Engineer: The target is a DUF2007 domain-containing protein from Gammaproteobacteria: MKPVYHPQNTIEAHLIRGMLAQQGIECVIQGEYLQGGLGELPMAGTLAVLVSENTFDSAREIIASYEQSLLA

The starting antibody Fv, numbered sequentially along each chain, is: VH: EVQLVESGGGVVQPGRSLRLSCAASGFTFSISEMHWVRQAPGKGLEWVAVIGHNGDQKYYADSVKGRFTISRDNSKSTLYLQMNNLRAEDTAVYYCARAGYPDDEETGELSGTFDYWGQGTLVTVSS VL: QSVLTQPPSVSAAPGQKVTISCSGSSSNIGLLGVSWYQQLPGTAPKLLIYDNNKRPSGIPDRFSGSKSGTSATLGITGLQTGDEADYYCGTWDVRLNAWVFGGGTKLTVL

Here is the predicted structure of the unmutated complex.
């Protein structure tokens, strides 16, 4: 499993999962369930989207299109 | 059985506040992304807000930014919408909706697929 | 002003077929799966199609969906009077950071 993207929050993480799923690419969202109870601060930069090594290049193409759409 | 039940709607004057609640049952609320969607009488659906399953991120429609706050209490399986400085154009039925995969109670995670909706609660803002 | 454009109405006779279009852009339909919702008069919306072309359990196969580029289409065959409803497409827009619905299409079965 290799990290393909580091989302800013869980909503973005699930958007990436949805984009990958449309192309049949499974992923794991690492760090999604680490935040706990009242008074804890979120751990910035702890989220990662992981894919298998054999789907990494395909996943990066999809994510590149997403990143391009954010710039326009 | 998944159930979403909204409450807290009513008639209020412009400039006032209301707090809506959505009681959730029949699924694991704490892993589900939750939304508010509204519909003005005789009009189409308008998305209002989303909150991530742990409450770490929220997004709002431009029409409500700065006035509405979405929140959740996972220990009570309850979603909230605090609506401040209400305007006539906020008059609508407000629906609570779960984002999730249909027929898969375990994931509850596919953003933007509203597989379950509440019955709605009516908010009327008039003088 | 809907970010996603749908025709305001369509009509056909019982037993016929209709299609309902949903036109978006590269920041929404071009990136993310489209879902379709049926709203019968006086009721909450109901999910018909998700992920462009998938049907939840209990939705008959005369409802279908497809996507091409930045446009999506809902197809309904074998029209019944009970299909008279409003139909909405929806997806996320990554530039707006918001969910967007089409303006809705009223289906009349004549």
């Amino acid at each position: 499993m290799k990290p393909v993207y580091h989302p800013q929050n869980t909503i973005e993480a699930h958007l990436i999962r949805g984009m990958l799923a449309q192309q049949g690419i499974e992923c794991v969202i690492q760090g999604e369930y680490l935040q706990g109870g009242l008074g804890e601060l979120p751990m910035a930069g702890t989220l990662a989207v992981l894919v298998s090594e054999n789907t990494f290049d395909s996943a990066r193409e999809i994510i590149a299109s997403y990143e391009q759409s954010l710039l326009a | 059985e998944v159930q979403l039940v909204e409450s807290g709607g009513g008639v209020v004057q412009p400039g006032r506040s209301l707090r809506l609640s959505c009681a959730a049952s029949g699924f694991t609320f704490s892993i589900s992304e939750m939304h508010w969607v509204r519909q003005a009488p005789g009009k189409g659906l308008e998305w209002v807000a989303v909150i991530g399953h742990n409450g770490d991120q929220k997004y709002y429609a431009d029409s409500v930014k700065g006035r509405f706050t979405i929140s959740r209490d996972n220990s009570k399986s309850t979603l909230y919408l605090q609506m401040n400085n209400l305007r006539a154009e906020d008059t609508a039925v407000y629906y609570c909706a779960r984002a999730g995969y249909p027929d898969d109670e375990e994931t509850g995670e596919l953003s933007g697929t509203f597989d379950y909706w509440g019955q709605g609660t009516l908010v009327t803002v008039s003088s | 002003q809907s970010v996603l454009t749908q025709p305001p109405s369509v009509s056909a006779a019982p037993g016929q077929k209709v299609t309902i279009s949903c036109s978006g852009s590269s920041s929404n339909i071009g990136l993310l799966g489209v879902s379709w919702y049926q709203q019968l008069p006086g009721t909450a919306p109901k999910l018909l199609i998700y992920d462009n072309n998938k049907r939840p359990s209990g939705i008959p196969d005369r409802f279908s969906g497809s996507k091409s580029g930045t446009s999506a289409t809902l197809g309904i065959t074998g029209l019944q009077t009970g299909d008279e409803a409003d139909y909405y497409c929806g997806t996320w827009d990554v530039r707006l950071n918001a969910w967007v619905f089409g303006g809705g299409t009223k289906l009349t079965v004549l």

All structures and binding effects here are predicted, not measured.

What do heavy-chain E33F and light-chain N97F do?

Analyst: The mutant ranks higher and becomes the baseline. Heavy-chain F33 packs against target I11 and H14, which the glutamate only grazed, and light-chain F97 newly reaches target I11, E12 and L15. Aromatic rings plausibly suit this largely hydrophobic helical face, though neither edit can claim the credit alone.

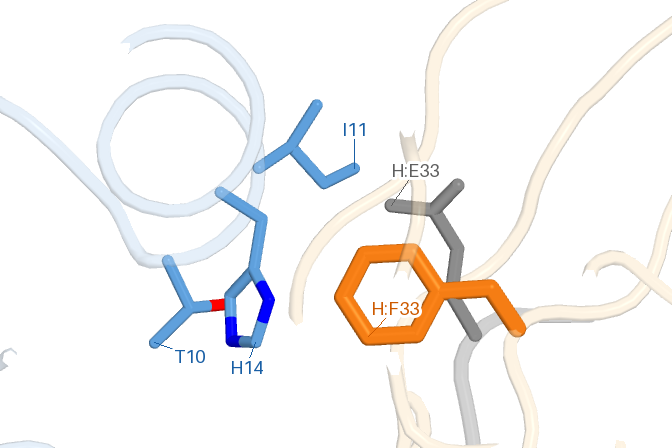
Heavy-chain E33F near target T10, I11 and H14, with the old side chain gray, the new one orange and target residues blue. In every panel, a dashed line is a polar contact in that particular model; some don't hold up in repeat predictions, and the text doesn't count them.

Engineer: And heavy-chain D56R with light-chain L32T?

Analyst: It ranks far worse, with no reliable binding geometry. Light-chain L32 lies against target G18 and M19, while heavy-chain D56 only skims the target. Without a trustworthy model, the cause stays open.

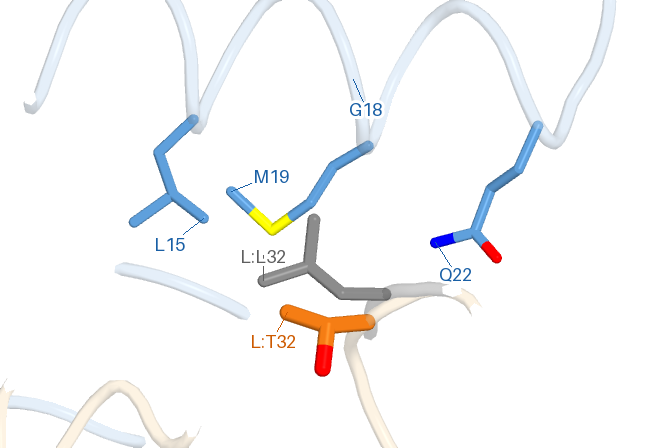
Light-chain L32T near target L15, G18, M19 and Q22.

Engineer: What about heavy-chain F33S and light-chain R95I?

Analyst: Predicted affinity is much lower, and the placement is uncertain. Serine removes the ring covering target I11 and H14, a plausible cost, but isoleucine also replaces the arginine resting on target S69 and A72.

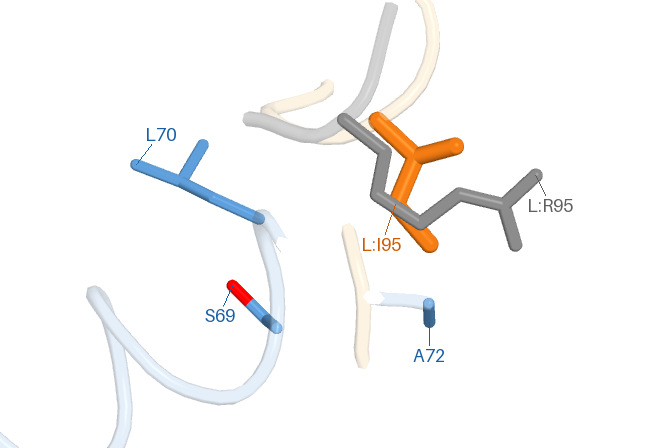
Light-chain R95I near target S69, L70 and A72.

Engineer: How do heavy-chain D56K and S111T fare?

Analyst: They are computed to be unfavorable. Heavy-chain T111 sits closer to target L15 and G18 than serine did, but K56 finds no stable partner, and heavy-chain N54 loses its hydrogen bond to the target Q35 backbone.

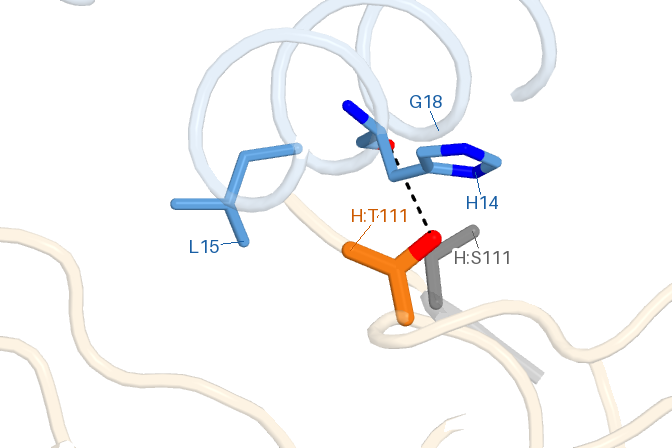
Heavy-chain S111T near target H14, L15 and G18.

Engineer: Heavy-chain Y59F with light-chain L31K?

Analyst: This mutant is predicted to bind far worse. Heavy-chain F59 still touches target I11 but lacks the hydroxyl that bonded to target N9. Light-chain K31 keeps target M19 and adds hydrogen bonds to S65 and S69, so new polar contacts don't guarantee a gain.

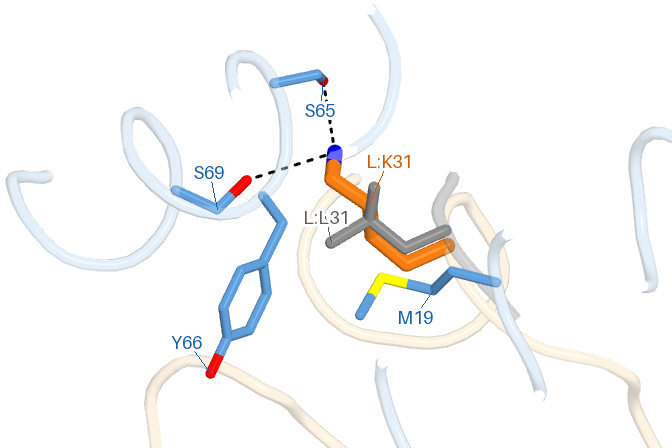
Light-chain L31K near target M19, S65, Y66 and S69.

Engineer: Suppose we take heavy-chain Y59D and light-chain D51Q?

Analyst: The pair ranks much lower, and no dependable complex emerges. Aspartate puts charge where tyrosine covered target I11, which may be costly. The other edit alters a hydrogen-bond partner of target Q22.

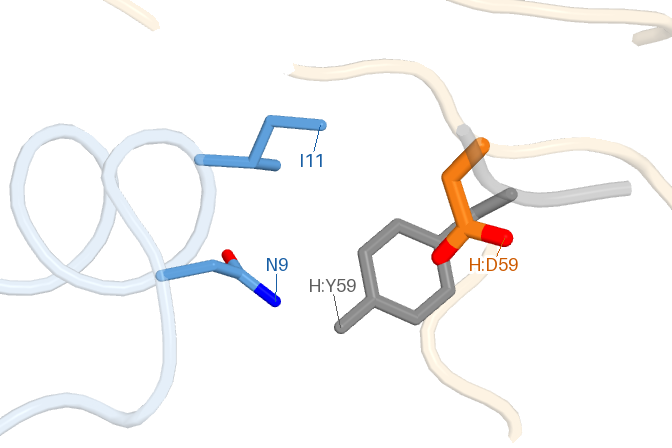
Heavy-chain Y59D near target N9 and I11.

Engineer: What happens with heavy-chain Q57E and G108V?

Analyst: Predicted affinity is higher, and both edits join the baseline. Heavy-chain E57 keeps glutamine's contacts with target N9 and I11 and hydrogen-bonds to both the side chain and backbone of T10. A carboxylate is a good acceptor at the start of a helix, which may explain the gain. Heavy-chain V108 only brushes target H14, losing glycine's backbone hydrogen bond.

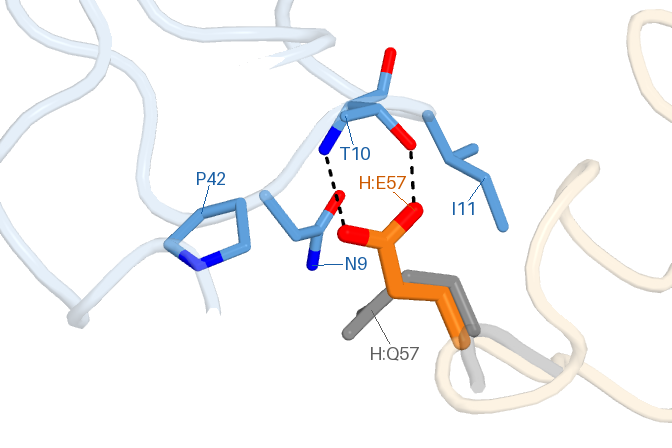
Heavy-chain Q57E near target N9, T10 and I11.

Engineer: And heavy-chain E57I with S111L?

Analyst: That ranks far lower. Heavy-chain I57 still touches target N9 and I11, but its side chain cannot hydrogen-bond to T10. Heavy-chain L111 adds packing against target L15 and G18, apparently without compensating.

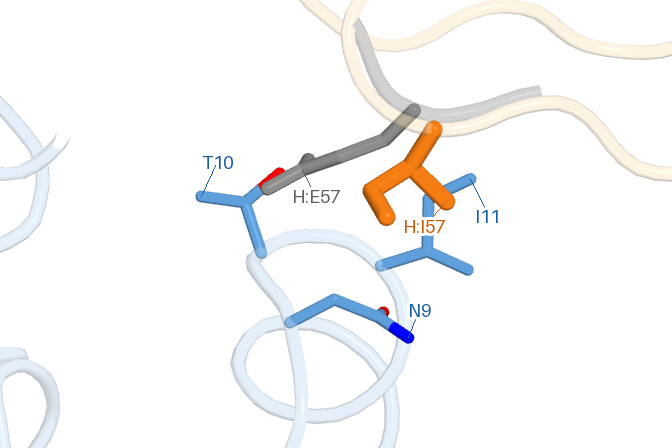
Heavy-chain E57I near target N9, T10 and I11.

Engineer: How about heavy-chain I31N and light-chain F97I?

Analyst: The mutant is predicted to bind worse. Light-chain I97 gives up the ring's contacts with target I11, E12 and L15, and heavy-chain N31 loses a faint touch on target Y33. Heavy-chain H53 also loses its hydrogen bond to target E32.

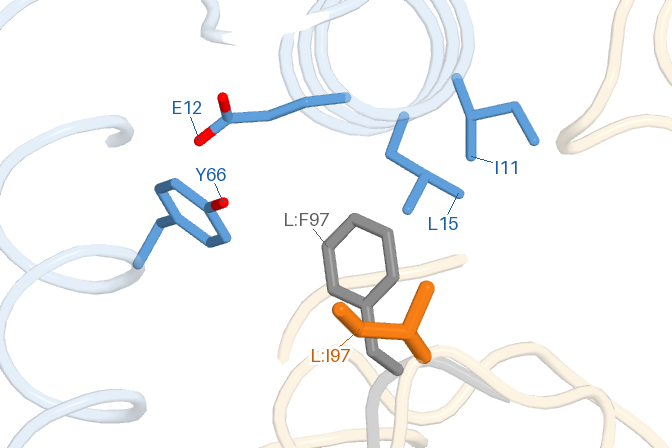
Light-chain F97I near target I11, E12 and L15.

Engineer: What do light-chain L32F and F97R give?

Analyst: The ranking is about the same, so the baseline stays. Light-chain R97 makes no steady contact, while F32 keeps target M19 and trades G18 for L15 and Y66. One ring may make up for the other.

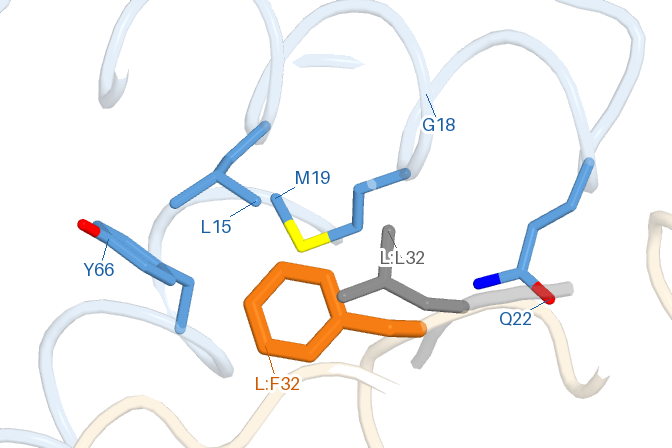
Light-chain L32F near target L15, M19 and Y66.

Engineer: Heavy-chain L110H with light-chain R95F?

Analyst: These are computed to be unfavorable. Heavy-chain L110 nestles among target I11, H14 and L15, whereas the more polar histidine merely grazes H14. Light-chain F95 retains target A72, so the lost leucine packing looks the likelier cause.

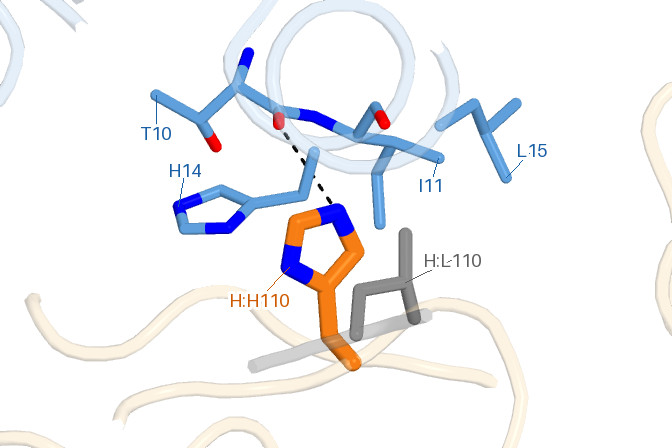
Heavy-chain L110H near target I11, H14 and L15.

Engineer: And heavy-chain Y59M with light-chain L31R?

Analyst: Predicted affinity is essentially unchanged. Heavy-chain M59 keeps target I11 without bonding to N9, and light-chain R31 keeps target M19 while hydrogen-bonding to S65. The N9 bond thus seems dispensable, and the contacts don't explain why the similar phenylalanine and lysine pair fared so poorly.

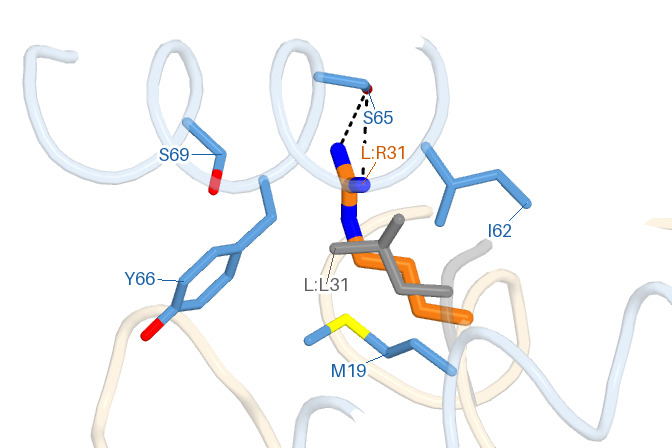
Light-chain L31R near target M19, S65 and Y66.

Engineer: What about heavy-chain E109N and light-chain F97N?

Analyst: It ranks about level with the baseline. Heavy-chain N109 loses the salt bridge to target R17, and light-chain N97 loses the ring's packing. New backbone hydrogen bonds from light-chain L31 and G33 to target Q22 may compensate, but neither original side chain appears essential.

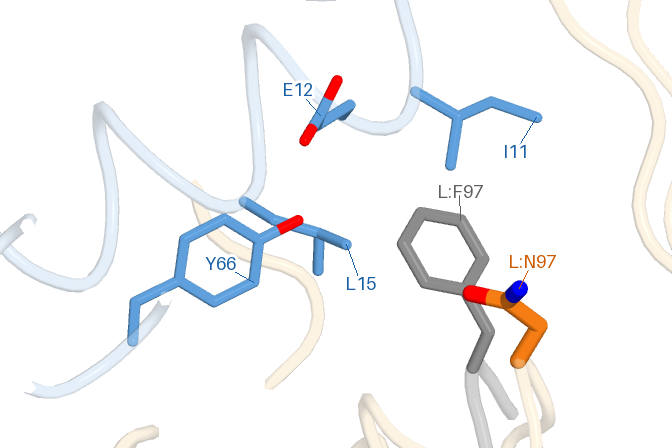
Light-chain F97N near target I11, E12 and L15.

Engineer: How do heavy-chain G52I and H53Y fare?

Analyst: The mutant ranks better and becomes the baseline. Heavy-chain I52 packs against target T10 and I11, where glycine offered almost nothing. Heavy-chain Y53 keeps the hydrogen bond to target E32 and trades Y33 for T10 and L34. Together they probably fill space around the helix's start, even as heavy-chain Y59 loses its bond to target N9.

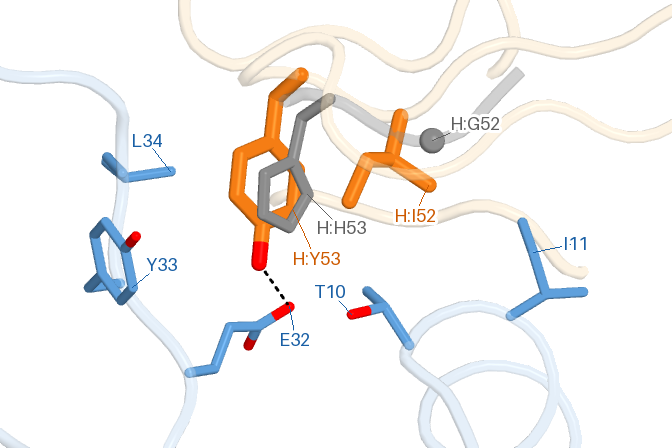
Heavy-chain G52I and H53Y near target T10, I11, E32 and L34.

Engineer: Heavy-chain Y101D with E109N?

Analyst: Predicted affinity holds about steady. Heavy-chain position 101 has no stable target contact with either residue. The salt bridge to target R17 disappears again, suggesting it contributes little.

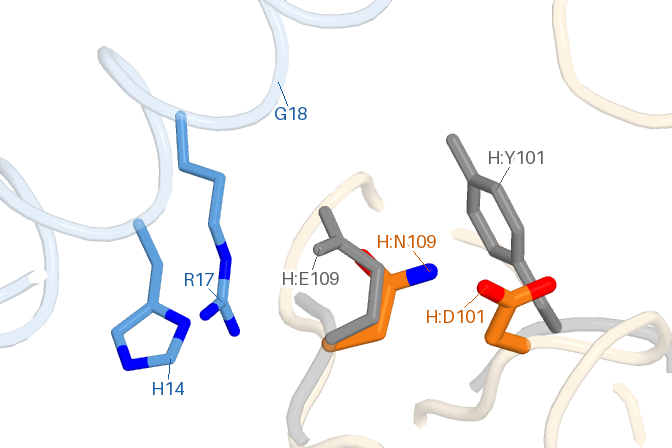
Heavy-chain E109N and Y101D near target H14, R17 and G18.

Engineer: And heavy-chain E57D with light-chain F97Y?

Analyst: It ranks lower. Heavy-chain D57 keeps the bond to the target T10 backbone but misses its side chain, perhaps being too short. Light-chain Y97 extends from target I11 to E12 and L15, yet heavy-chain F33 and V50 lose I11.

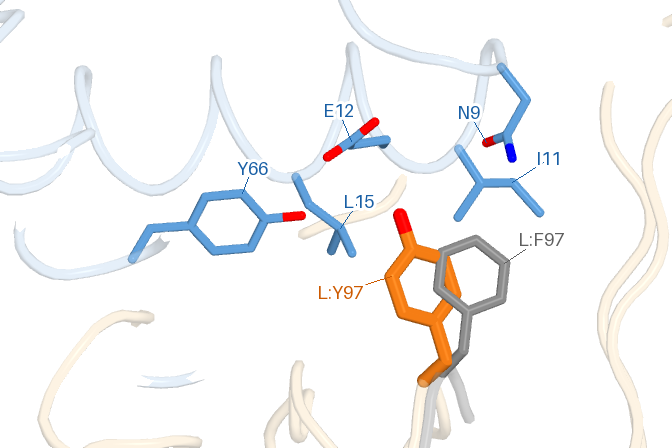
Light-chain F97Y near target I11, E12 and L15.

Engineer: What do heavy-chain E57P and E109S do?

Analyst: They are computed to be strongly unfavorable. Heavy-chain P57 touches target N9 and I11 but forfeits the T10 hydrogen bonds, and S109 drops the bridge to target R17. Since losing that bridge was tolerated earlier, proline is the likelier cause, possibly also by distorting the loop.

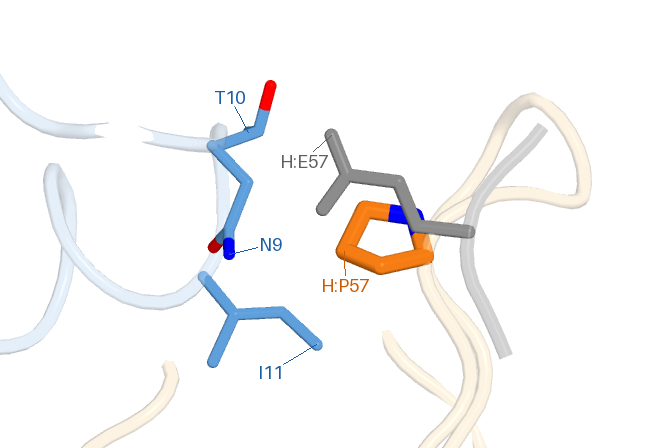
Heavy-chain E57P near target N9, T10 and I11.

Engineer: How about light-chain L32V and V94I?

Analyst: The ranking hardly moves. The shorter light-chain V32 loses target M19, while I94 keeps target Y66 and L70 and adds S69, perhaps an even trade.

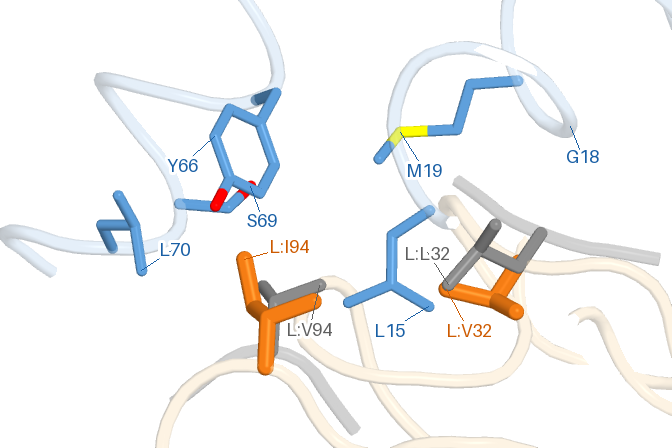
Light-chain V94I and L32V near target M19, Y66, S69 and L70.

Engineer: Which design is best overall?

Analyst: The one carrying heavy-chain E33F, G52I, H53Y, Q57E and G108V with light-chain N97F. It ranks far higher than the start and has a confidently predicted interface. Its sequence is: VH: EVQLVESGGGVVQPGRSLRLSCAASGFTFSISFMHWVRQAPGKGLEWVAVIIYNGDEKYYADSVKGRFTISRDNSKSTLYLQMNNLRAEDTAVYYCARAGYPDDEETVELSGTFDYWGQGTLVTVSS VL: QSVLTQPPSVSAAPGQKVTISCSGSSSNIGLLGVSWYQQLPGTAPKLLIYDNNKRPSGIPDRFSGSKSGTSATLGITGLQTGDEADYYCGTWDVRLFAWVFGGGTKLTVL

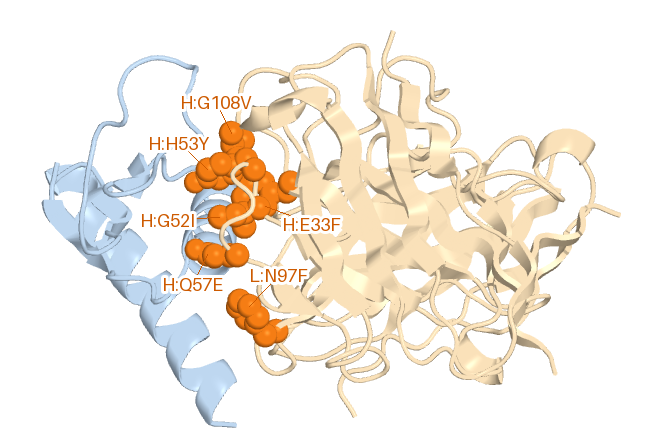
The whole final complex, with the target pale blue, the binder pale orange and side chains differing from the start as orange spheres.

Engineer: What does this target want from a binder?

Analyst: The predictions favor hydrophobic cover over target T10, I11, H14 and L15, supplied by heavy-chain F33, V50, I52, Y59 and L110 with light-chain W92. They favor glutamate at heavy-chain 57, bonding to target T10, and tyrosine at heavy-chain 53, reaching target E32. Light-chain L31, L32 and V94 cover target M19, Y66 and L70, while light-chain D51 and N52 offer polar partners to target Q22. Heavy-chain 109 and light-chain 97 look more forgiving.

Because edits came in pairs, individual blame is inferred. Still, the predictions argue against shortening heavy-chain E57 or making it nonpolar, against small or polar replacements for heavy-chain F33 and L110, and against positive charge at heavy-chain 56.